Nanobody design against a Desulfovibrio HicB antitoxin

The target is a HicB family antitoxin from a type II toxin-antitoxin system of Desulfovibrio.

Target sequence: MKTYFAAFIPSDGQWAVLFADFELSTQGDTLGEAFAAAQEALHGRVKCMMEDGEALPEPSDMVQARSRIAHWCAEEDLPLPEGTLFQMVPCEEVSTRLVRVNVSFPESVLERIDAKAKLAGMTRSGFLAVAAQRYQA

Starting nanobody, numbered sequentially along the chain: QVQLQESGGGLVQAGGSLRLSCAASGSLVDIAIRTWYRQAPGKQREWVATMTPKGRTKYASSVEGRFTLSRDNAKNTVYLQMNSLKPEDTAVYYCNLRFFVNEYWGQGTQVTVSS

The predicted pose of the binder on its target:
């Protein structure tokens, strides 16, 4: 699991996020929400890069990350505010290879899954993947 | 999350003045680049003026000396003071807020300069 540094920049009670190793930025209303947004943005960016066959950048260390962020802020004529935090953001693993797994379901549950997949014009596997992506805990 | 609202457009005679306002809500206001663009009918949108977070300003050559950017950070608002207006300045003026790769646009305000 790789981790990448991002700067968490306070702005009017909220937080902006800028990654050191990607042209990627996001924001959140609180630090926790900004971190969650950073994880989601990183996951999406990495997924796109892997699907396009692009190599991921080597993660910067703290010194490199601070230098890169300072450089980009200077280009934007932005003095970094006091309270800016540098945090490591974990990259959720993404794989595009098909993996076969064995799962067990009660028979009536599987029948409902297959019926819904058929109505949606999907395979069982495709339906389950979409359903898992839409699940809200 | 960021919303921009332009105001202050209207009809004015050549040589006159208008002040456009761009009020912003949400985060990023004090750390973003603020830019005005304009688009005349049938033409591509063109850059007019930019203000950096430090307050440094830049202007397109066609408006330099006539237009002035300023801001009121307490109101999260950027102003474009337009003096010595010409019929060629007739356009819809759009404000823009950019934080690195994140960009937000207002809906535009019409400026019409009669000869």
């Amino acid at each position: 699991m790789k981790t990448y540094f991002a700067a968490f920049i306070p702005s009017d009670g909220q937080w902006a996020v800028l990654f050191a190793d990607f042209e990627l930025s996001t924001q959140g209303d609180t630090l926790g929400e900004a971190f969650a947004a950073a994880q989601e943005a990183l996951h999406g960016r990495v997924k796109c890069m892997m699907e396009d066959g692009e190599a991921l950048p080597e993660p910067s260390d703290m010194v490199q990350a601070r230098s890169r962020i300072a450089h980009w802020c200077a280009e934007e004529d932005l003095p970094l505010p006091e309270g800016t935090l540098f945090q490591m953001v974990p990259c959720e693993e993404v794989s595009t290879r098909l993996v076969r797994v064995n799962v067990s379901f009660p028979e009536s549950v599987l029948e409902r899954i297959d019926a819904k997949a058929k109505l949606a014009g999907m395979t069982r596997s495709g339906f389950l993947a979409v359903a898992a992506q839409r699940y809200q805990a | 999350q960021v919303q921009l609202q332009e105001s202050g457009g209207g009809l004015v005679q050549a040589g006159g003045s208008l002040r456009l306002s761009c009020a912003a809500s949400g985060s990023l206001v004090d750390i973003a680049i603020r830019t005005w663009y304009r688009q005349a009918p049938g033409k591509q949108r063109e850059w007019v003026a930019t203000m950096t977070p430090k307050g440094r300003t830049k202007y397109a050559s066609s408006v330099e000396g006539r237009f002035t950017l300023s801001r009121d950070n307490a109101k999260n608002t950027v102003y474009l003071q337009m003096n010595s207006l010409k019929p060629e300045d007739t356009a819809v003026y759009y404000c823009n807020l950019r934080f690195f790769v994140n960009e937000y646009w207002g809906q535009g305000t019409q400026v019409t300069v009669s000869s």

All structures and binding outcomes here are computed, and none has been measured.

In round 1, making L28Y/P53W in the binder is predicted to impair recognition severely. In the starting design, Leu28 rests against target Ala16 and Gln27, and Pro53 against target Asp77 and Leu78. The mutant cannot be placed reliably on the target. Either aromatic ring may be too bulky for its site, and the starting design remains the current lead.

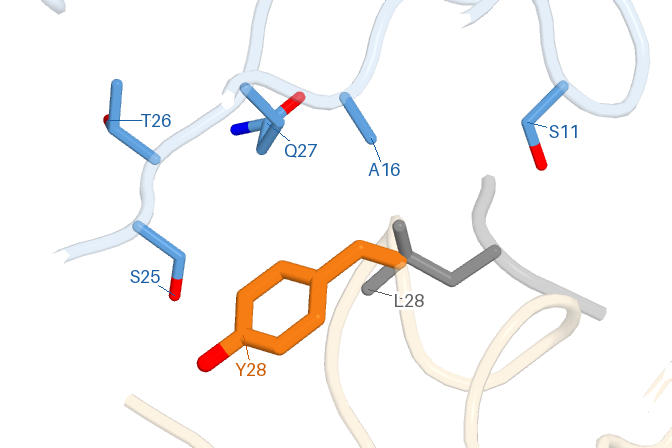
L28Y beside target Ser11, Ala16 and Gln27, with the old side chain gray, the new one orange and target residues blue. Throughout, dashed lines are the polar contacts of just the one model drawn; the text goes by what most predictions agree on, which may be fewer bonds.

Round 2 tries S27H/R56A, and predicted affinity is reduced. In CDR1, His27 keeps Ser27's backbone hydrogen bond to target Gln14 but not its side-chain bond. It also bonds through its backbone to target Ser11, while binder Leu28 stops doing so. In CDR2, Ala56 hardly reaches target Asp77, Arg56's salt-bridge partner. Either mutation could be responsible, and neither is kept.

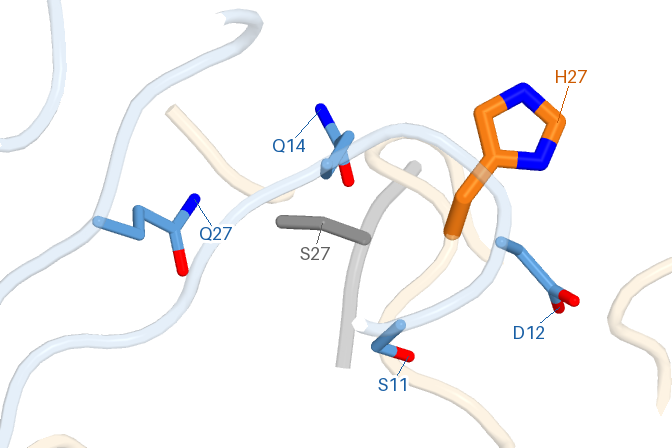
S27H with target Ser11, Asp12, Gln14 and Gln27.

V29L/R56K, in round 3, is expected to leave affinity about the same. Binder Val29 only grazes target Ser11, and Leu29 makes no lasting contact. Lys56 still lies against target Asp77 but forms no salt bridge, and binder residues 27 and 28 lose backbone hydrogen bonds. These interactions therefore seem dispensable, but the current lead stays.

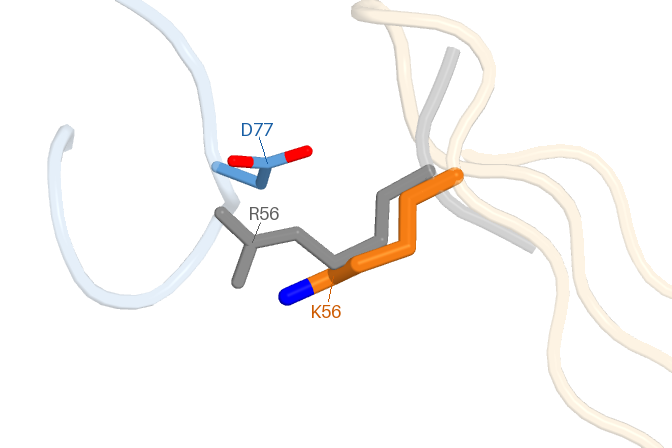
R56K next to target Asp77.

What S27G/R56N does in round 4 is strengthen modelled binding. Gly27 gives up serine's hydrogen bonds to target Gln14. Asn56 replaces the salt bridge to target Asp77 with a hydrogen bond, and binder Lys54 loses its own salt bridge there. These contacts do not explain the gain, though glycine might let CDR1 relax. The pair becomes the current lead.

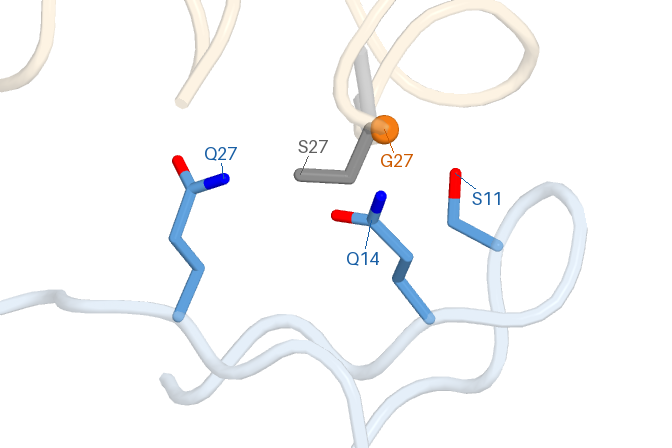
S27G with target Ser11, Gln14 and Gln27.

With F100L in round 5, predicted recognition deteriorates sharply. Phe100 in CDR3 sits in a largely hydrophobic patch formed by target Leu18, Trp72, Cys73, Glu76 and Leu78. With leucine, no dependable binding arrangement emerges, and the mutation is dropped. As the only change, it suggests that this patch needs a broad, flat ring that a smaller branched side chain cannot replace.

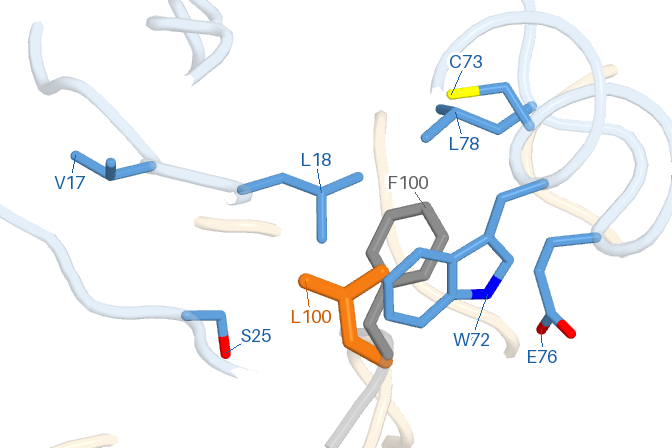
F100L among target Leu18, Trp72, Cys73, Glu76 and Leu78.

Expected affinity after R98Y/F100L in round 6 is greatly reduced. The pair removes both the Phe100 ring and the charge that lets binder Arg98 pair with target Glu76, and the modelled complex is unreliable. F100L does this much by itself, so little can be learned about Tyr98. Both are discarded.

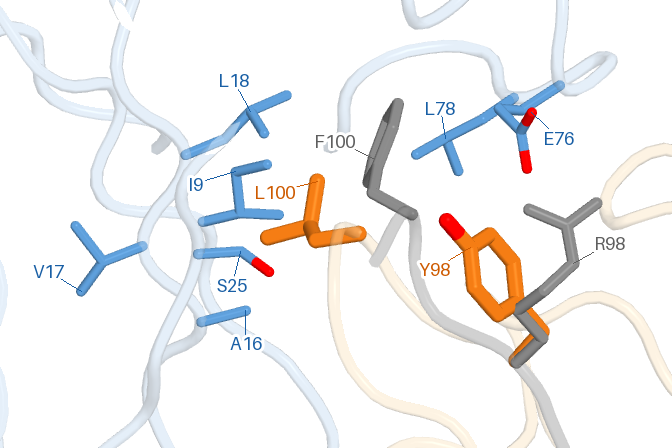
R98Y/F100L laid onto the earlier design's pose, near target Leu18, Glu76 and Leu78.

Round 7 brings F100Y, which is expected to lower affinity. Tyr100 holds on to target Leu18 and Trp72 but loses Cys73, Glu76 and Leu78, while binder Phe99 picks up Leu18. The ring probably preserves part of the fit, with the added hydroxyl hard to accommodate in a nonpolar site. Phe100 stays.

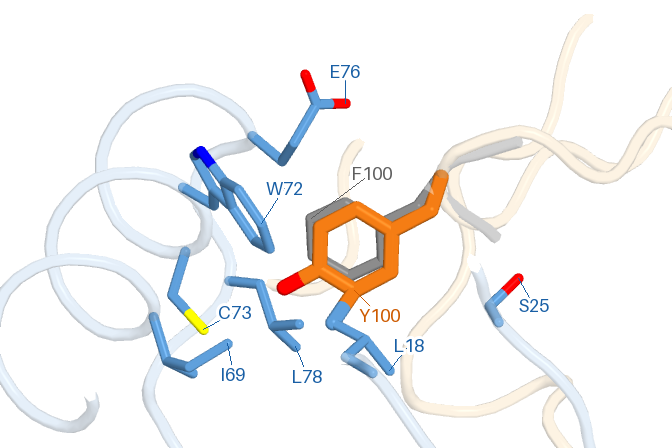
F100Y with target Leu18, Trp72, Cys73, Glu76 and Leu78.

In round 8, G26N/L28H weakens computed binding substantially. Binder Gly26 has a backbone hydrogen bond to target Gln27, which Asn26 lacks. His28 keeps leucine's contact with target Ala16 and adds hydrogen bonds to Ser11, Asp12 and Gln27, so the contacts offer no clear explanation. Losing glycine's flexibility or partly burying a polar ring might cost more than the new bonds return. The current lead is unchanged.

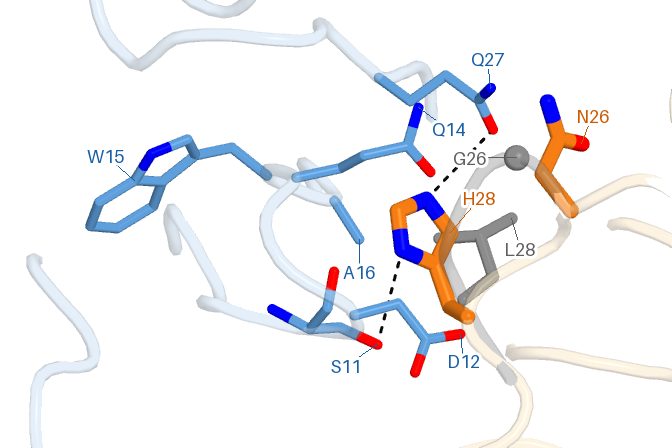
G26N/L28H with target Ser11, Asp12, Gln14, Ala16 and Gln27.

Making V101Q in round 9 is predicted to improve recognition. In the current lead, Val101 touches only target Glu23. Gln101 also reaches Leu24, and hydrogen-bonds to the backbone of Leu24 and to both the backbone and side chain of Ser25. Binder Asn102 gains contacts with target Ser25 and Thr26, although Phe100 loses Leu78. The longer side chain and its amide likely satisfy exposed polar groups along this target strand. V101Q is carried forward.

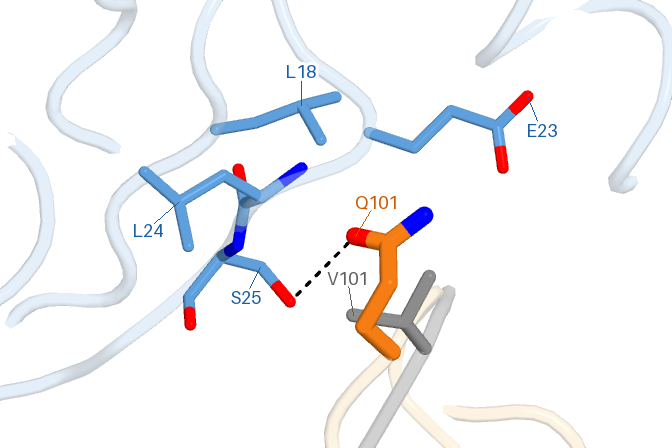
V101Q beside target Glu23, Leu24 and Ser25.

Round 10 tests G27D/R98K, and predicted affinity falls steeply. Binder Gly27 only brushes target Ser11 and Gln14, while Arg98 pairs with target Glu76. The mutant finds no convincing position on the target. Asp27 may be repelled by target Asp12, or lysine may not reproduce arginine's reach and geometry. Both mutations are set aside.

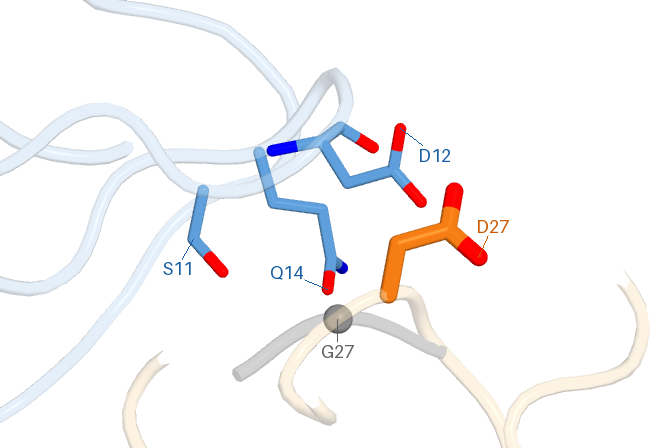
G27D near target Ser11, Asp12 and Gln14.

L28W/Y104W, in round 11, is expected to lower affinity. Trp28 retains contact with target Ala16 and Gln27 but loses Leu28's backbone hydrogen bond to Ser11. Trp104 lacks the hydrogen bond from Tyr104 to target Gln27, and binder Gln101 and Asn102 lose part of their hold on the strand. The larger rings may disturb that fit, and the current lead stands.

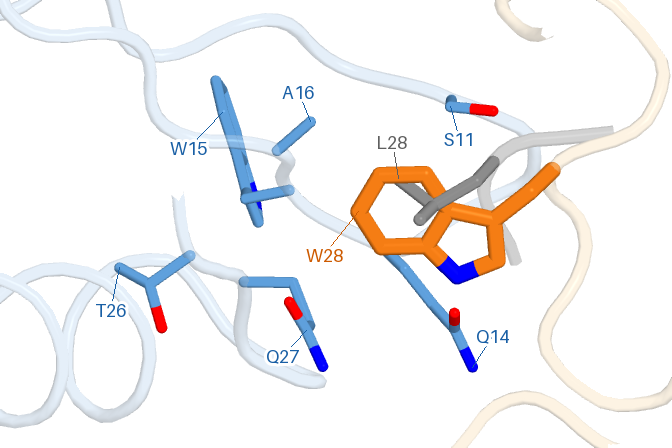
L28W with target Ser11, Ala16 and Gln27.

The modelled effect of I33L/R98N in round 12 is to weaken binding greatly. Binder Ile33 and Arg98 both contact target Glu76. Leu33 scarcely does, and the short, neutral Asn98 has no steady partner. The lost salt bridge is a plausible cause, although the mutations are not tested separately. Neither is retained.

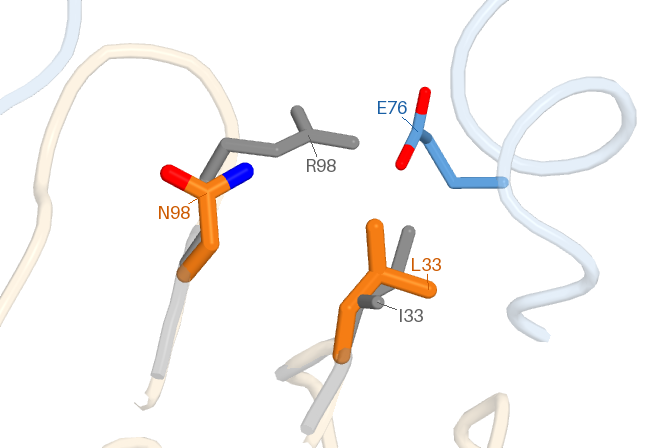
I33L/R98N beside target Glu76.

With Q101L in round 13, recognition is predicted to deteriorate. Leu101 lies against target Glu23, Leu24 and Trp72, but glutamine's hydrogen bonds to Leu24 and Ser25 disappear. Binder Phe99 also loses target Ile9 and Ser25. Since both valine and leucine fare worse than glutamine, hydrogen bonding appears to matter more here than nonpolar contact. Gln101 stays.

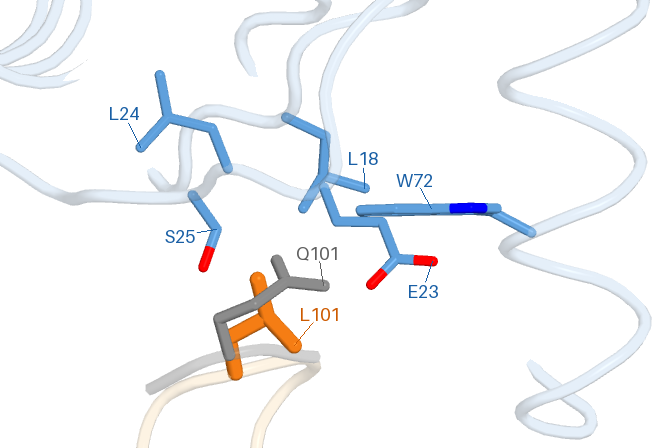
Q101L with target Glu23, Leu24, Ser25 and Trp72.

Expected affinity after I33V/K54R in round 14 is improved. The smaller Val33 mostly withdraws from target Glu76. Arg54 keeps lysine's backbone hydrogen bond to target Asp77 and its contact with Asp77 and Pro79, and adds a salt bridge to Asp77. Arginine's broad charged group plausibly suits this acidic loop, though Val33 may also contribute. Both mutations enter the current lead.

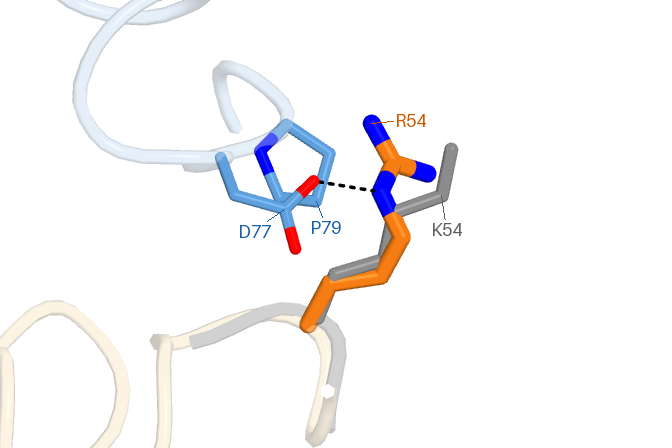
K54R with target Asp77 and Pro79.

In round 15, F100L/Y104D is expected to lower affinity drastically. Leu100 touches target Leu18 and Trp72 but no longer Cys73 or Glu76, and Asp104 loses tyrosine's hydrogen bond to target Gln27. Binder Phe99 and Gln101 shed contacts too. Round 5 suggests that F100L could account for this alone, and the pair is not kept.

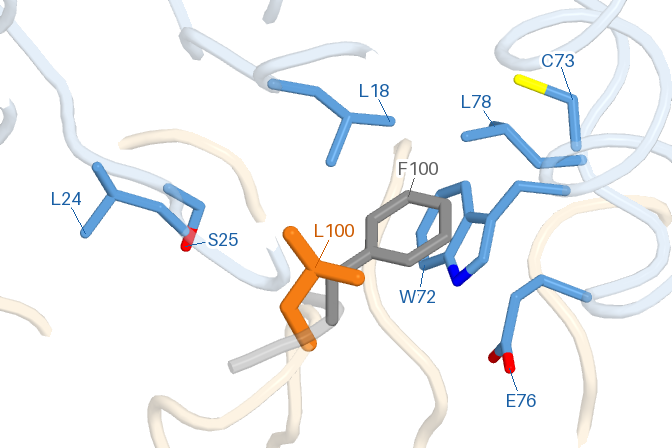
F100L with target Leu18, Trp72, Cys73 and Glu76.

The best design overall comes from round 14 and carries S27G/I33V/K54R/R56N/V101Q. It is predicted to bind far better than the starting nanobody, with moderate confidence in the modelled interface.

Final sequence: QVQLQESGGGLVQAGGSLRLSCAASGGLVDIAVRTWYRQAPGKQREWVATMTPRGNTKYASSVEGRFTLSRDNAKNTVYLQMNSLKPEDTAVYYCNLRFFQNEYWGQGTQVTVSS

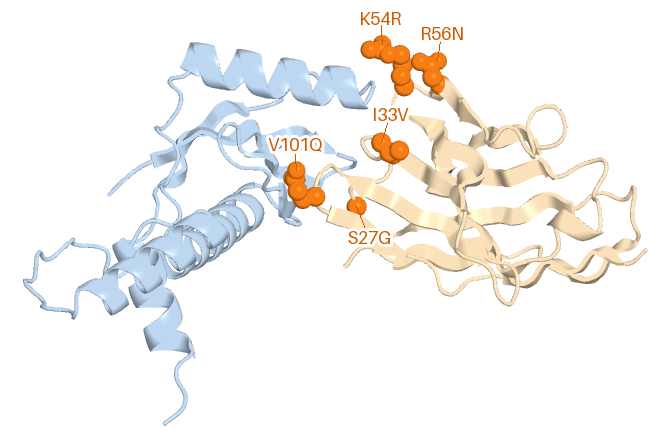
The final complex, with the target pale blue, the binder pale orange and side chains that differ from the start as orange spheres.

Against this target, the predictions favor a CDR3 that combines aromatic packing with hydrogen bonding. The clearest preferences are phenylalanine at binder position 100, against target Leu18, Trp72 and Cys73, and glutamine at 101, along target Leu24 and Ser25. Binder Phe99 covers target Ile9 and Ala16, while Asn102 and Tyr104 bond to target Ser25 and Gln27. The target's acidic Glu76 and Asp77 appear best met by arginines at binder positions 98 and 54, with a neutral asparagine sufficient at 56. In CDR1, the favored design has glycines at 26 and 27 and moderately sized nonpolar residues at 28 and 31.

The predictions argue most directly against leucine or tyrosine at binder position 100 and aliphatic side chains at 101. Replacing Arg98 or Tyr104, adding rings at 28 or 53, and placing an acid at 27 also look unfavorable, though that evidence comes only from paired mutations.